Reading a nanobody interface on a glyoxalase-like protein

A tyrosine on a helix, near a loop with consecutive prolines, marks this site on the target, a glyoxalase-like domain protein from Planctomycetales. All structures here are models, so every effect on binding is computed rather than measured.

Target sequence: MPQTNPAIQELVPLLYVEDASRSTEFYCDQLGFEMKLKWEPEGNLAWCRLERGNAALMLQLACPDEDGTAAERCKGVGFFFLCDDAQAVYEELSSRGLTLEPPQVAFYGMNQLFMKDPDGYQLCFQNQVELAVE

Starting nanobody: QVQLQESGGGLVQPGGSLRLSCAASGFISSITNEYWVRQAPEKGLEWVSTIILKSGKAYYKDSVKGRFTVSRDNAKNTLYLQMNSLKPEDAAQYYCAALVKIGKRQIAYRGQGTQVTVSS

The predicted pose of the binder on its target:
């Protein structure tokens, strides 16, 4: 049914990064995201949209004079990706050569795979788990 | 149902050793991962180590690497944590936990815990 108000359809974060090639290698080659859109003024990647399943994010090459340091940009934010099976994601990413700690069960009902991207942005792939009653 | 029973906690001096055990019983054939986690007073649960049953690979929190060893006796369905060179910061209630996968369902079980105290 059409909505009576304009729909807000999705949230897509924009991450400022120090090295667009390094970040696209991480998200695309290692994490399996696909580059759907890009902008390359004068032949240099300045911005892109990456997708995997229903998840999307954008990367933009940071300007040192205006966008702060990598450490400053990644503070106060974490990106949580809901998935079917964090253990399966762990096995996939490990087989591609990533060195990761295995997922850990948080006893509020999530199995969580934590990692950081090359700029220090915190990422978590998680799925809900049932907690057994003793 | 899976039941987990920890044992082996106690009082030890700094630099000492303890071995914790976790006996698993019930519907254990679907366990995929087993874990040691710990909780010090007024702190959250902290991951210590994981063993993946399919591969036998073991993983450790950096602060315990080289001092703690997780292992499993498959005939007894018992998970062990050998803790050497214990430090005051290792004092905690230690829990074993298991992740069970049945089809698309994932179920986490946790035992009652065993207390490790490190003091002079």
């Amino acid at each position: 049914m059409p909505q009576t108000n304009p729909a807000i359809q999705e949230l897509v974060p924009l991450l400022y990064v120090e090295d667009a090639s390094r970040s696209t290698e991480f998200y695309c080659d290692q994490l399996g995201f696909e580059m759907k859109l890009k902008w390359e003024p004068e032949g240099n990647l300045a911005w892109c949209r990456l997708e995997r399943g229903n998840a999307a994010l954008m990367l933009q090459l940071a300007c040192p004079d205006e966008d702060g340091t990598a450490a400053e940009r990644c503070k106060g934010v974490g990106f949580f990706f809901l998935c079917d099976d964090a253990q399966a994601v762990y096995e996939e990413l490990s087989s591609r050569g990533l060195t990761l700690e295995p997922p850990q069960v948080a006893f509020y009902g999530m199995n969580q795979l934590f990692m950081k991207d090359p700029d220090g942005y915190q990422l978590c792939f998680q799925n809900q788990v049932e907690l057994a009653v003793e | 149902q899976v039941q987990l029973q920890e044992s082996g906690g106690g009082l030890v001096q700094p630099g000492g050793s303890l071995r914790l055990s976790c006996a698993a019983s019930g519907f254990i054939s679907s366990i995929t991962n087993e874990y040691w986690v710990r909780q010090a007073p007024e702190k959250g649960l902290e991951w210590v180590s994981t063993i993946i049953l399919k591969s036998g690979k073991a993983y450790y929190k950096d602060s315990v690497k080289g001092r703690f060893t997780v292992s499993r006796d498959n005939a007894k369905n018992t998970l062990y944590l050998q803790m050497n060179s214990l430090k005051p910061e290792d004092a905690a209630q230690y829990y074993c936990a298991a992740l069970v996968k049945i089809g698309k369902r994932q179920i986490a079980y946790r035992g009652q815990g065993t207390q490790v105290t490190v003091s002079s």

Numbering runs sequentially along each chain, not by an antibody scheme. The binder's CDR2 loop meets target Tyr90 and Pro102, CDR1 meets target Gln87 and Val105, and CDR3 follows the target's C-terminal stretch. Each mutant is made from, and compared with, the running best, initially the starting nanobody.

Binder Tyr59 hydrogen-bonds to target Tyr90 and rests against it and Pro102, while binder Arg105 forms a salt bridge with target Glu130. What does Y59A + R105F do?

Prediction: The mutant is expected to bind more weakly. It has no reliable placement on the target, so new contacts are unknown. Losing either the ring or the charge pair could be responsible.

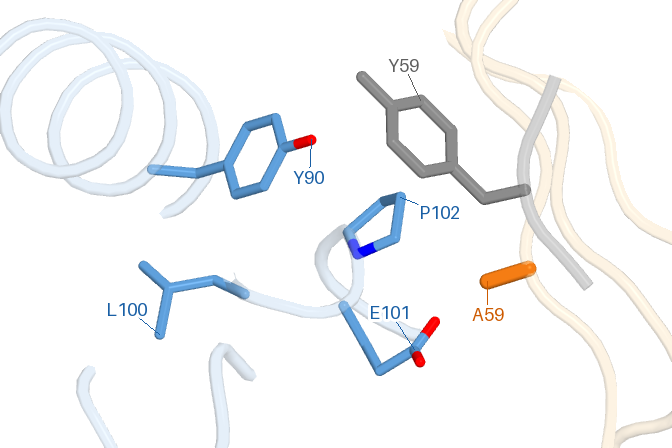
Y59A near target Tyr90 and Pro102, with the old side chain gray, the new one orange and target residues blue. Throughout, dashed lines are the polar contacts of just the one model drawn; only those that persist from model to model count as bonds in the text.

Binder Tyr35 rests on target Val105, and binder Leu99 grazes target Val105, Asn111 and Val129. How does Y35F + L99R fare?

Prediction: Computed affinity falls, and the binding position becomes uncertain. A charge may be unwelcome between valines, or the missing hydroxyl may matter.

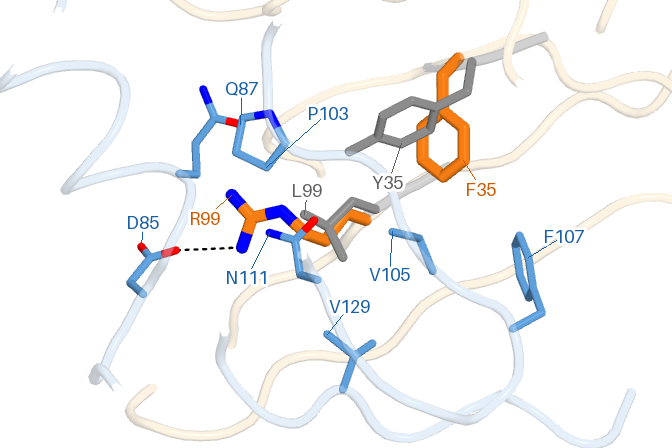
Y35F + L99R near target Val105, Asn111 and Val129.

Binder Ile107 lies against target Glu130 and Ala132. Binder Ala108 makes backbone-to-backbone hydrogen bonds with both and touches target Phe107. What follows from I107N + A108H?

Prediction: The modelled interface deteriorates sharply, leaving no dependable arrangement. Asparagine may sacrifice nonpolar packing, and histidine may crowd the paired backbones.

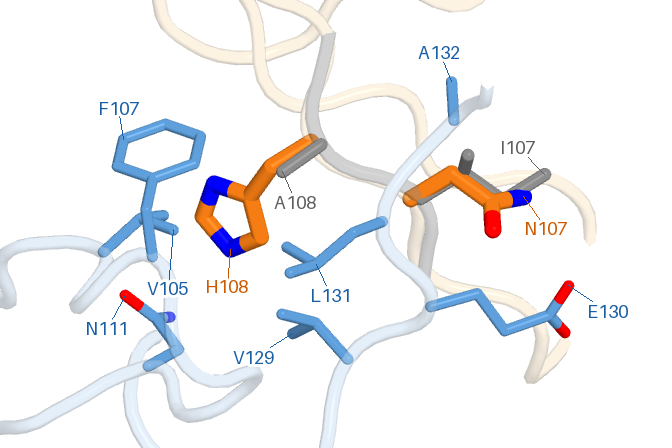
I107N + A108H, overlaid on the earlier design's pose, near target Phe107, Glu130 and Ala132.

What if R105Y + I107R moves the binder's arginine from its salt bridge with target Glu130 to the position touching target Glu130 and Ala132?

Prediction: The pair is expected to reduce affinity, and its contacts cannot be trusted. A nearby positive charge apparently cannot replace the original salt bridge and packing.

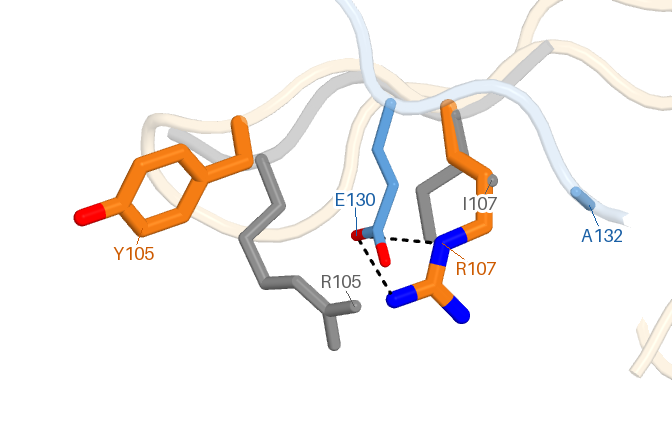
R105Y + I107R near target Glu130 and Ala132.

Binder Leu53 has no lasting target contact, while binder Tyr59 hydrogen-bonds to target Tyr90. What comes of L53M + Y59F?

Prediction: Modelled affinity rises, and this mutant becomes the running best. Phe59 lies against target Glu101 and Pro102. Binder Ile52 gains contact with target Tyr90 and Pro102, and binder Leu99 with target Val105. Better packing may outweigh the lost hydrogen bond, although Met53 could also contribute.

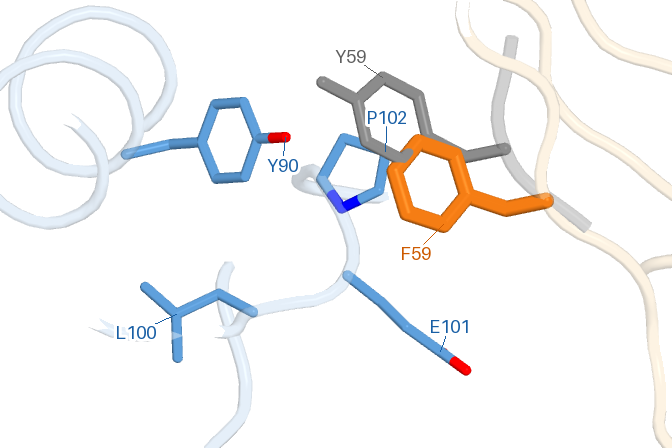
Y59F near target Tyr90, Glu101 and Pro102.

Binder Gln106 hydrogen-bonds to target Asp85 and Asn127, touches Val129 and pairs with the Glu130 backbone. Binder Ile107 touches target Glu130 and Ala132. What does Q106T + I107H bring?

Prediction: The mutant is expected to bind far more weakly, with no clear docking position. Threonine is probably too short for glutamine's bonds, and histidine may pack less well than isoleucine.

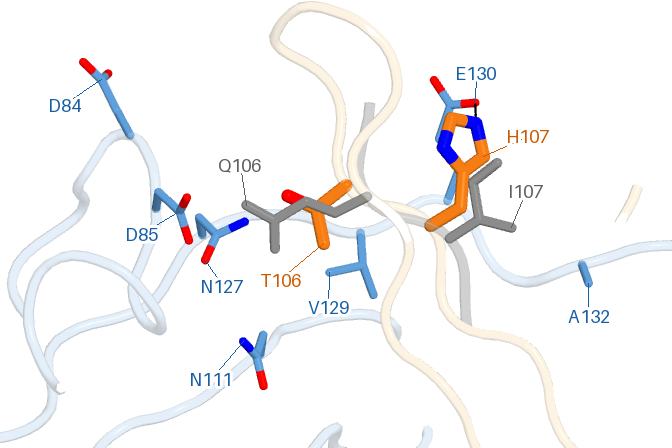
Q106T + I107H near target Asp85, Asn127, Glu130 and Ala132.

Binder Tyr35 and Leu99 both contact target Val105, and the leucine also meets target Val129. How does binding respond to Y35D + L99Y?

Prediction: Computed affinity falls steeply, and the geometry is unresolved. Burying aspartate against valine is likely costly, and tyrosine may overfill the leucine's space.

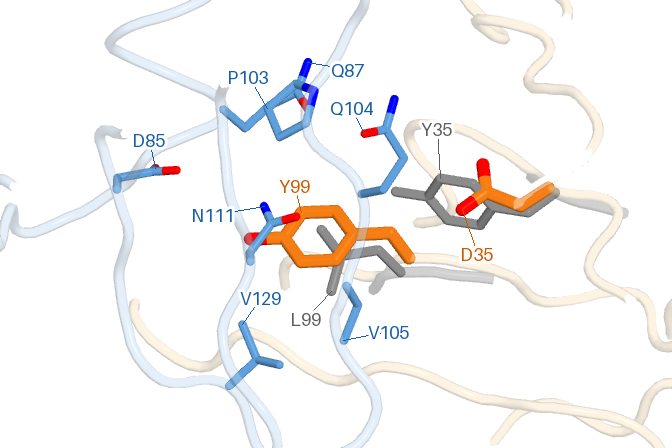
Y35D + L99Y near target Val105 and Val129.

Binder Thr32 has no consistent partner, and binder Asn33 hydrogen-bonds to target Gln87. What happens with T32V + N33Y?

Prediction: The pair is expected to enhance affinity and is carried forward. Val32 touches target Gln87, while Tyr33 hydrogen-bonds to target Asn111 and the Pro103 backbone. These gains seem to outweigh lost contacts of binder Leu45 and Ala108 with target Phe107, and of binder Ile52 with target Pro102.

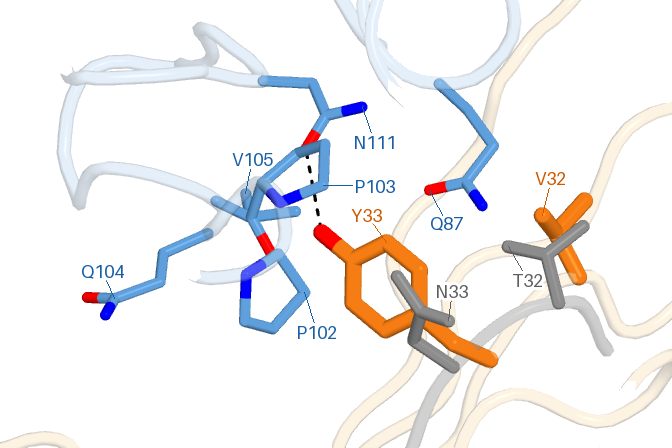
T32V + N33Y near target Gln87, Pro103 and Asn111.

Binder Ile52 leans on target Tyr90, and binder Phe59 on target Pro102. What does I52H + F59Y do?

Prediction: The modelled interface deteriorates. His52 meets target Pro102 instead of Tyr90, Tyr59 regains its hydrogen bond to target Tyr90, and binder Thr50 leaves target Pro102. This patch may prefer nonpolar partners.

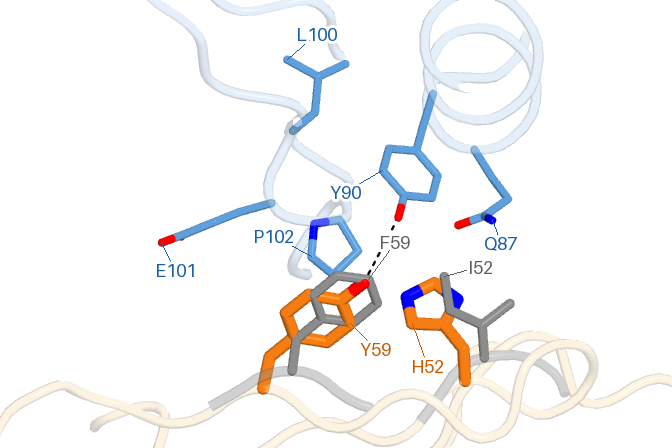
I52H + F59Y near target Tyr90 and Pro102.

What about F59Y + Q106S, which alters the ring on target Pro102 and shortens the side chain bonded to target Asp85 and Asn127?

Prediction: The mutant is expected to bind more weakly. Ser106 keeps the backbone pairing but loses both side-chain bonds, a plausible cost. Tyr59 bonds to target Tyr90, which loses contact with binder Ile52.

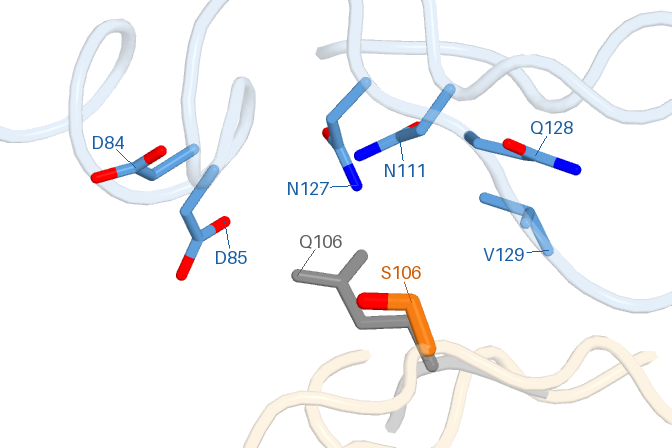
Q106S near target Asp85, Asn127 and Val129.

With binder Val32 against target Gln87 and binder Phe59 against target Pro102, how does V32Q + F59Y fare?

Prediction: Computed affinity falls. Gln32 only brushes target Gln87, although binder Tyr33 now touches it and Tyr59 bonds to target Tyr90. Either the lost valine packing or the added hydroxyl could explain the decline.

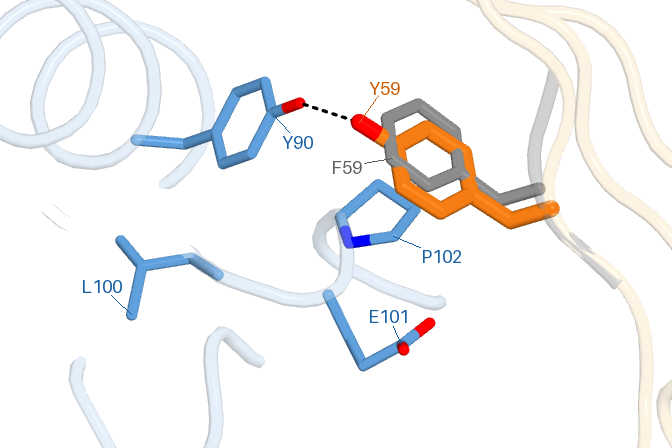
F59Y near target Tyr90 and Pro102.

Binder Phe59 covers target Pro102, and binder Ile107 adjoins target Glu130 and Ala132. What follows from F59E + I107N?

Prediction: The pair is expected to reduce affinity greatly, and no credible complex emerges. Both positions lose hydrophobic side chains, and target Glu101 may repel the new glutamate.

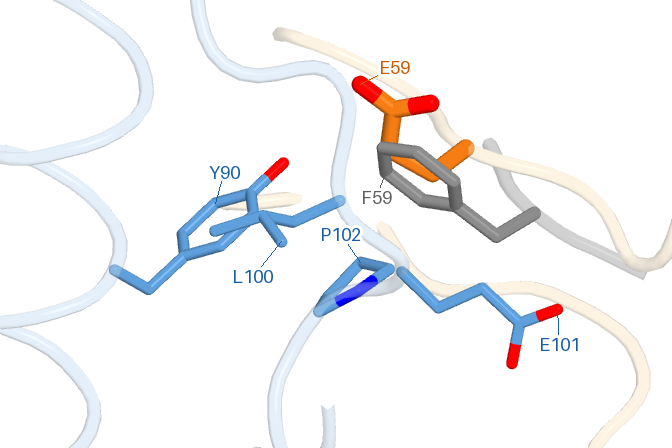
F59E near target Glu101 and Pro102.

Binder Ala108 touches target Val105 and pairs with the target backbone, while binder Tyr109 rests on target Ala132. What does A108V + Y109R bring?

Prediction: The modelled interface deteriorates. Both positions keep their contacts, and Val108 adds target Leu131. However, binder Tyr35, Ile52 and Ile107 lose target Val105, Tyr90 and Ala132, respectively, suggesting that the binder shifts.

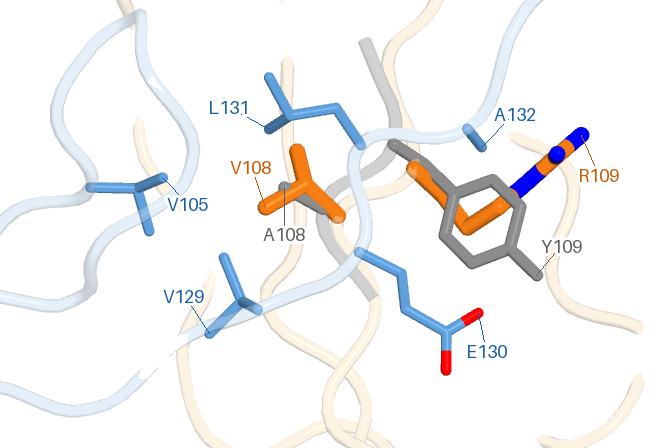
A108V + Y109R near target Val105, Leu131 and Ala132.

Binder Tyr33 hydrogen-bonds to target Pro103 and Asn111, and binder Gln106 to target Asp85 and Asn127. What happens with Y33N + Q106S?

Prediction: Computed affinity falls sharply. Those bonds all disappear, probably because the shorter side chains cannot reach. Asn33 bonds to target Gln87 again, and CDR2 gains contacts with target Glu101 and Pro102, evidently too little compensation.

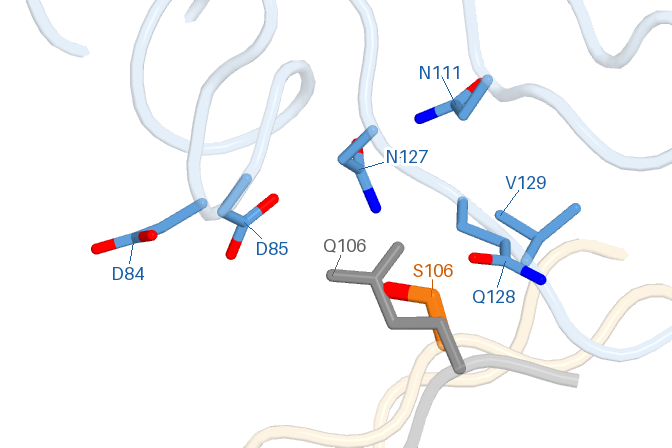
Q106S near target Asp85 and Asn127.

How does I52R + F59Y fare, replacing the binder's isoleucine on target Tyr90 and its phenylalanine on target Pro102?

Prediction: The mutant is expected to bind far more weakly. Arg52 forms a salt bridge with target Glu91, and Tyr59 bonds to target Tyr90. These polar links may not repay the lost isoleucine packing, but the contacts hardly explain so large a drop.

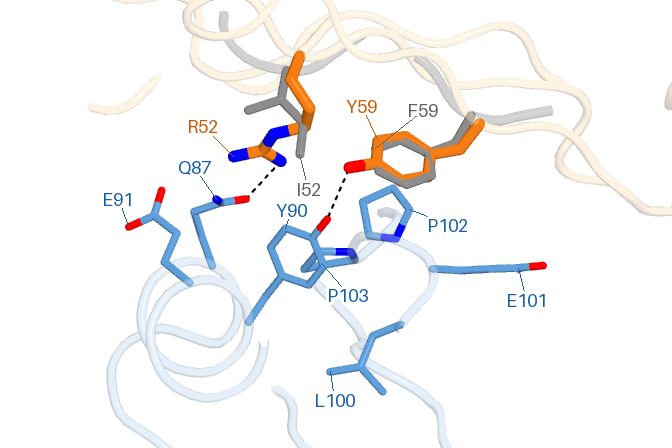
I52R + F59Y near target Tyr90, Glu91 and Pro102.

What if I52Y + F59Y puts tyrosines at those same contacts with target Tyr90 and Pro102?

Prediction: Modelled affinity falls. Tyr52 bonds to target Gln87 and touches it and Pro102, while Tyr59 bonds to target Tyr90. Binder Thr50 loses target Pro102, perhaps displaced by the added ring.

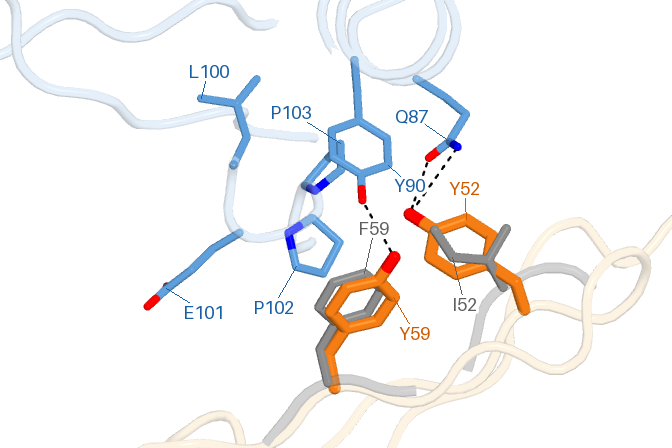
I52Y + F59Y near target Gln87, Tyr90 and Pro102.

Binder Ile28 makes no persistent target contact, and binder Ile52 touches target Tyr90. What comes of I28T + I52L?

Prediction: The modelled interface improves, giving a new running best. Leu52 still touches target Tyr90 and Thr28 has no regular partner, so the contacts do not explain the gain.

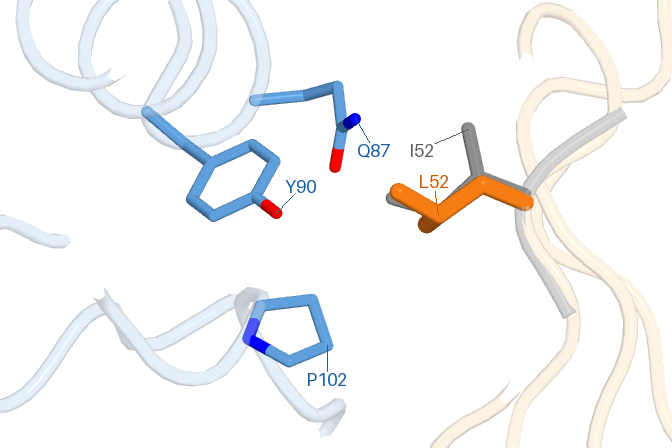
I52L near target Gln87, Tyr90 and Pro102.

With binder Leu52 on target Tyr90 and binder Phe59 on target Pro102, what does L52F + F59Y do?

Prediction: The pair is expected to diminish binding greatly. Phe52 touches target Gln87, Tyr90 and Pro102, and Tyr59 bonds to target Tyr90. Crowding is possible, but the contacts offer no clear cause.

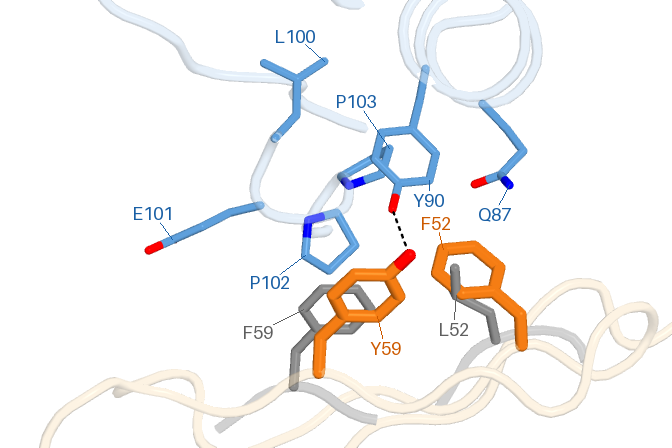
L52F + F59Y near target Gln87, Tyr90 and Pro102.

The best design overall carries I28T + T32V + N33Y + I52L + L53M + Y59F. Its interface is confidently modelled, and it is predicted to bind far more tightly than the starting nanobody.

Final sequence: QVQLQESGGGLVQPGGSLRLSCAASGFTSSIVYEYWVRQAPEKGLEWVSTILMKSGKAFYKDSVKGRFTVSRDNAKNTLYLQMNSLKPEDAAQYYCAALVKIGKRQIAYRGQGTQVTVSS

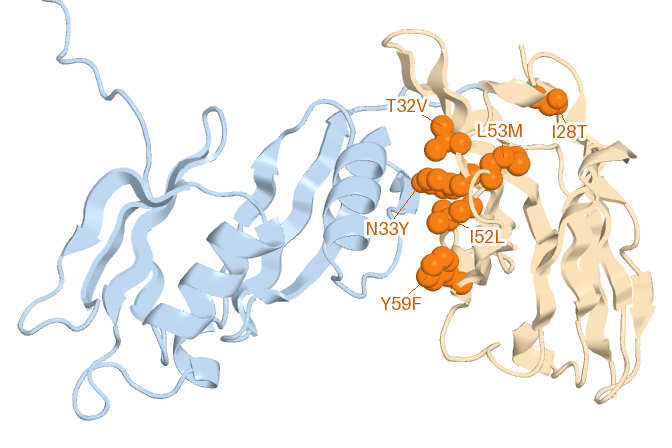
The final complex, with the target pale blue, the binder pale orange and side chains that differ from the start as orange spheres.

The predictions favor nonpolar partners for target Tyr90 and Pro102: an aliphatic residue such as leucine at binder position 52 and phenylalanine at 59. In CDR1 they favor Val32 against target Gln87, Tyr35 against target Val105, and Tyr33, which in the final model bonds to target Asn111 and the Pro103 and Val105 backbones. Substitutions come in pairs, so individual credit remains an inference.

In CDR3, the predictions favor keeping Gln106 for target Asp85 and Asn127, hydrophobic Leu99 and Ile107, and small Ala108 where the backbones pair. Binder Lys101, never varied, and Arg105 supply salt bridges to target Asp85 and Glu130.

They argue against charges at binder positions 35, 59 and 99, shorter side chains at 33 and 106, polar ones at 107, and rings or arginine at 52 alongside tyrosine at 59, even when these add a hydrogen bond or salt bridge.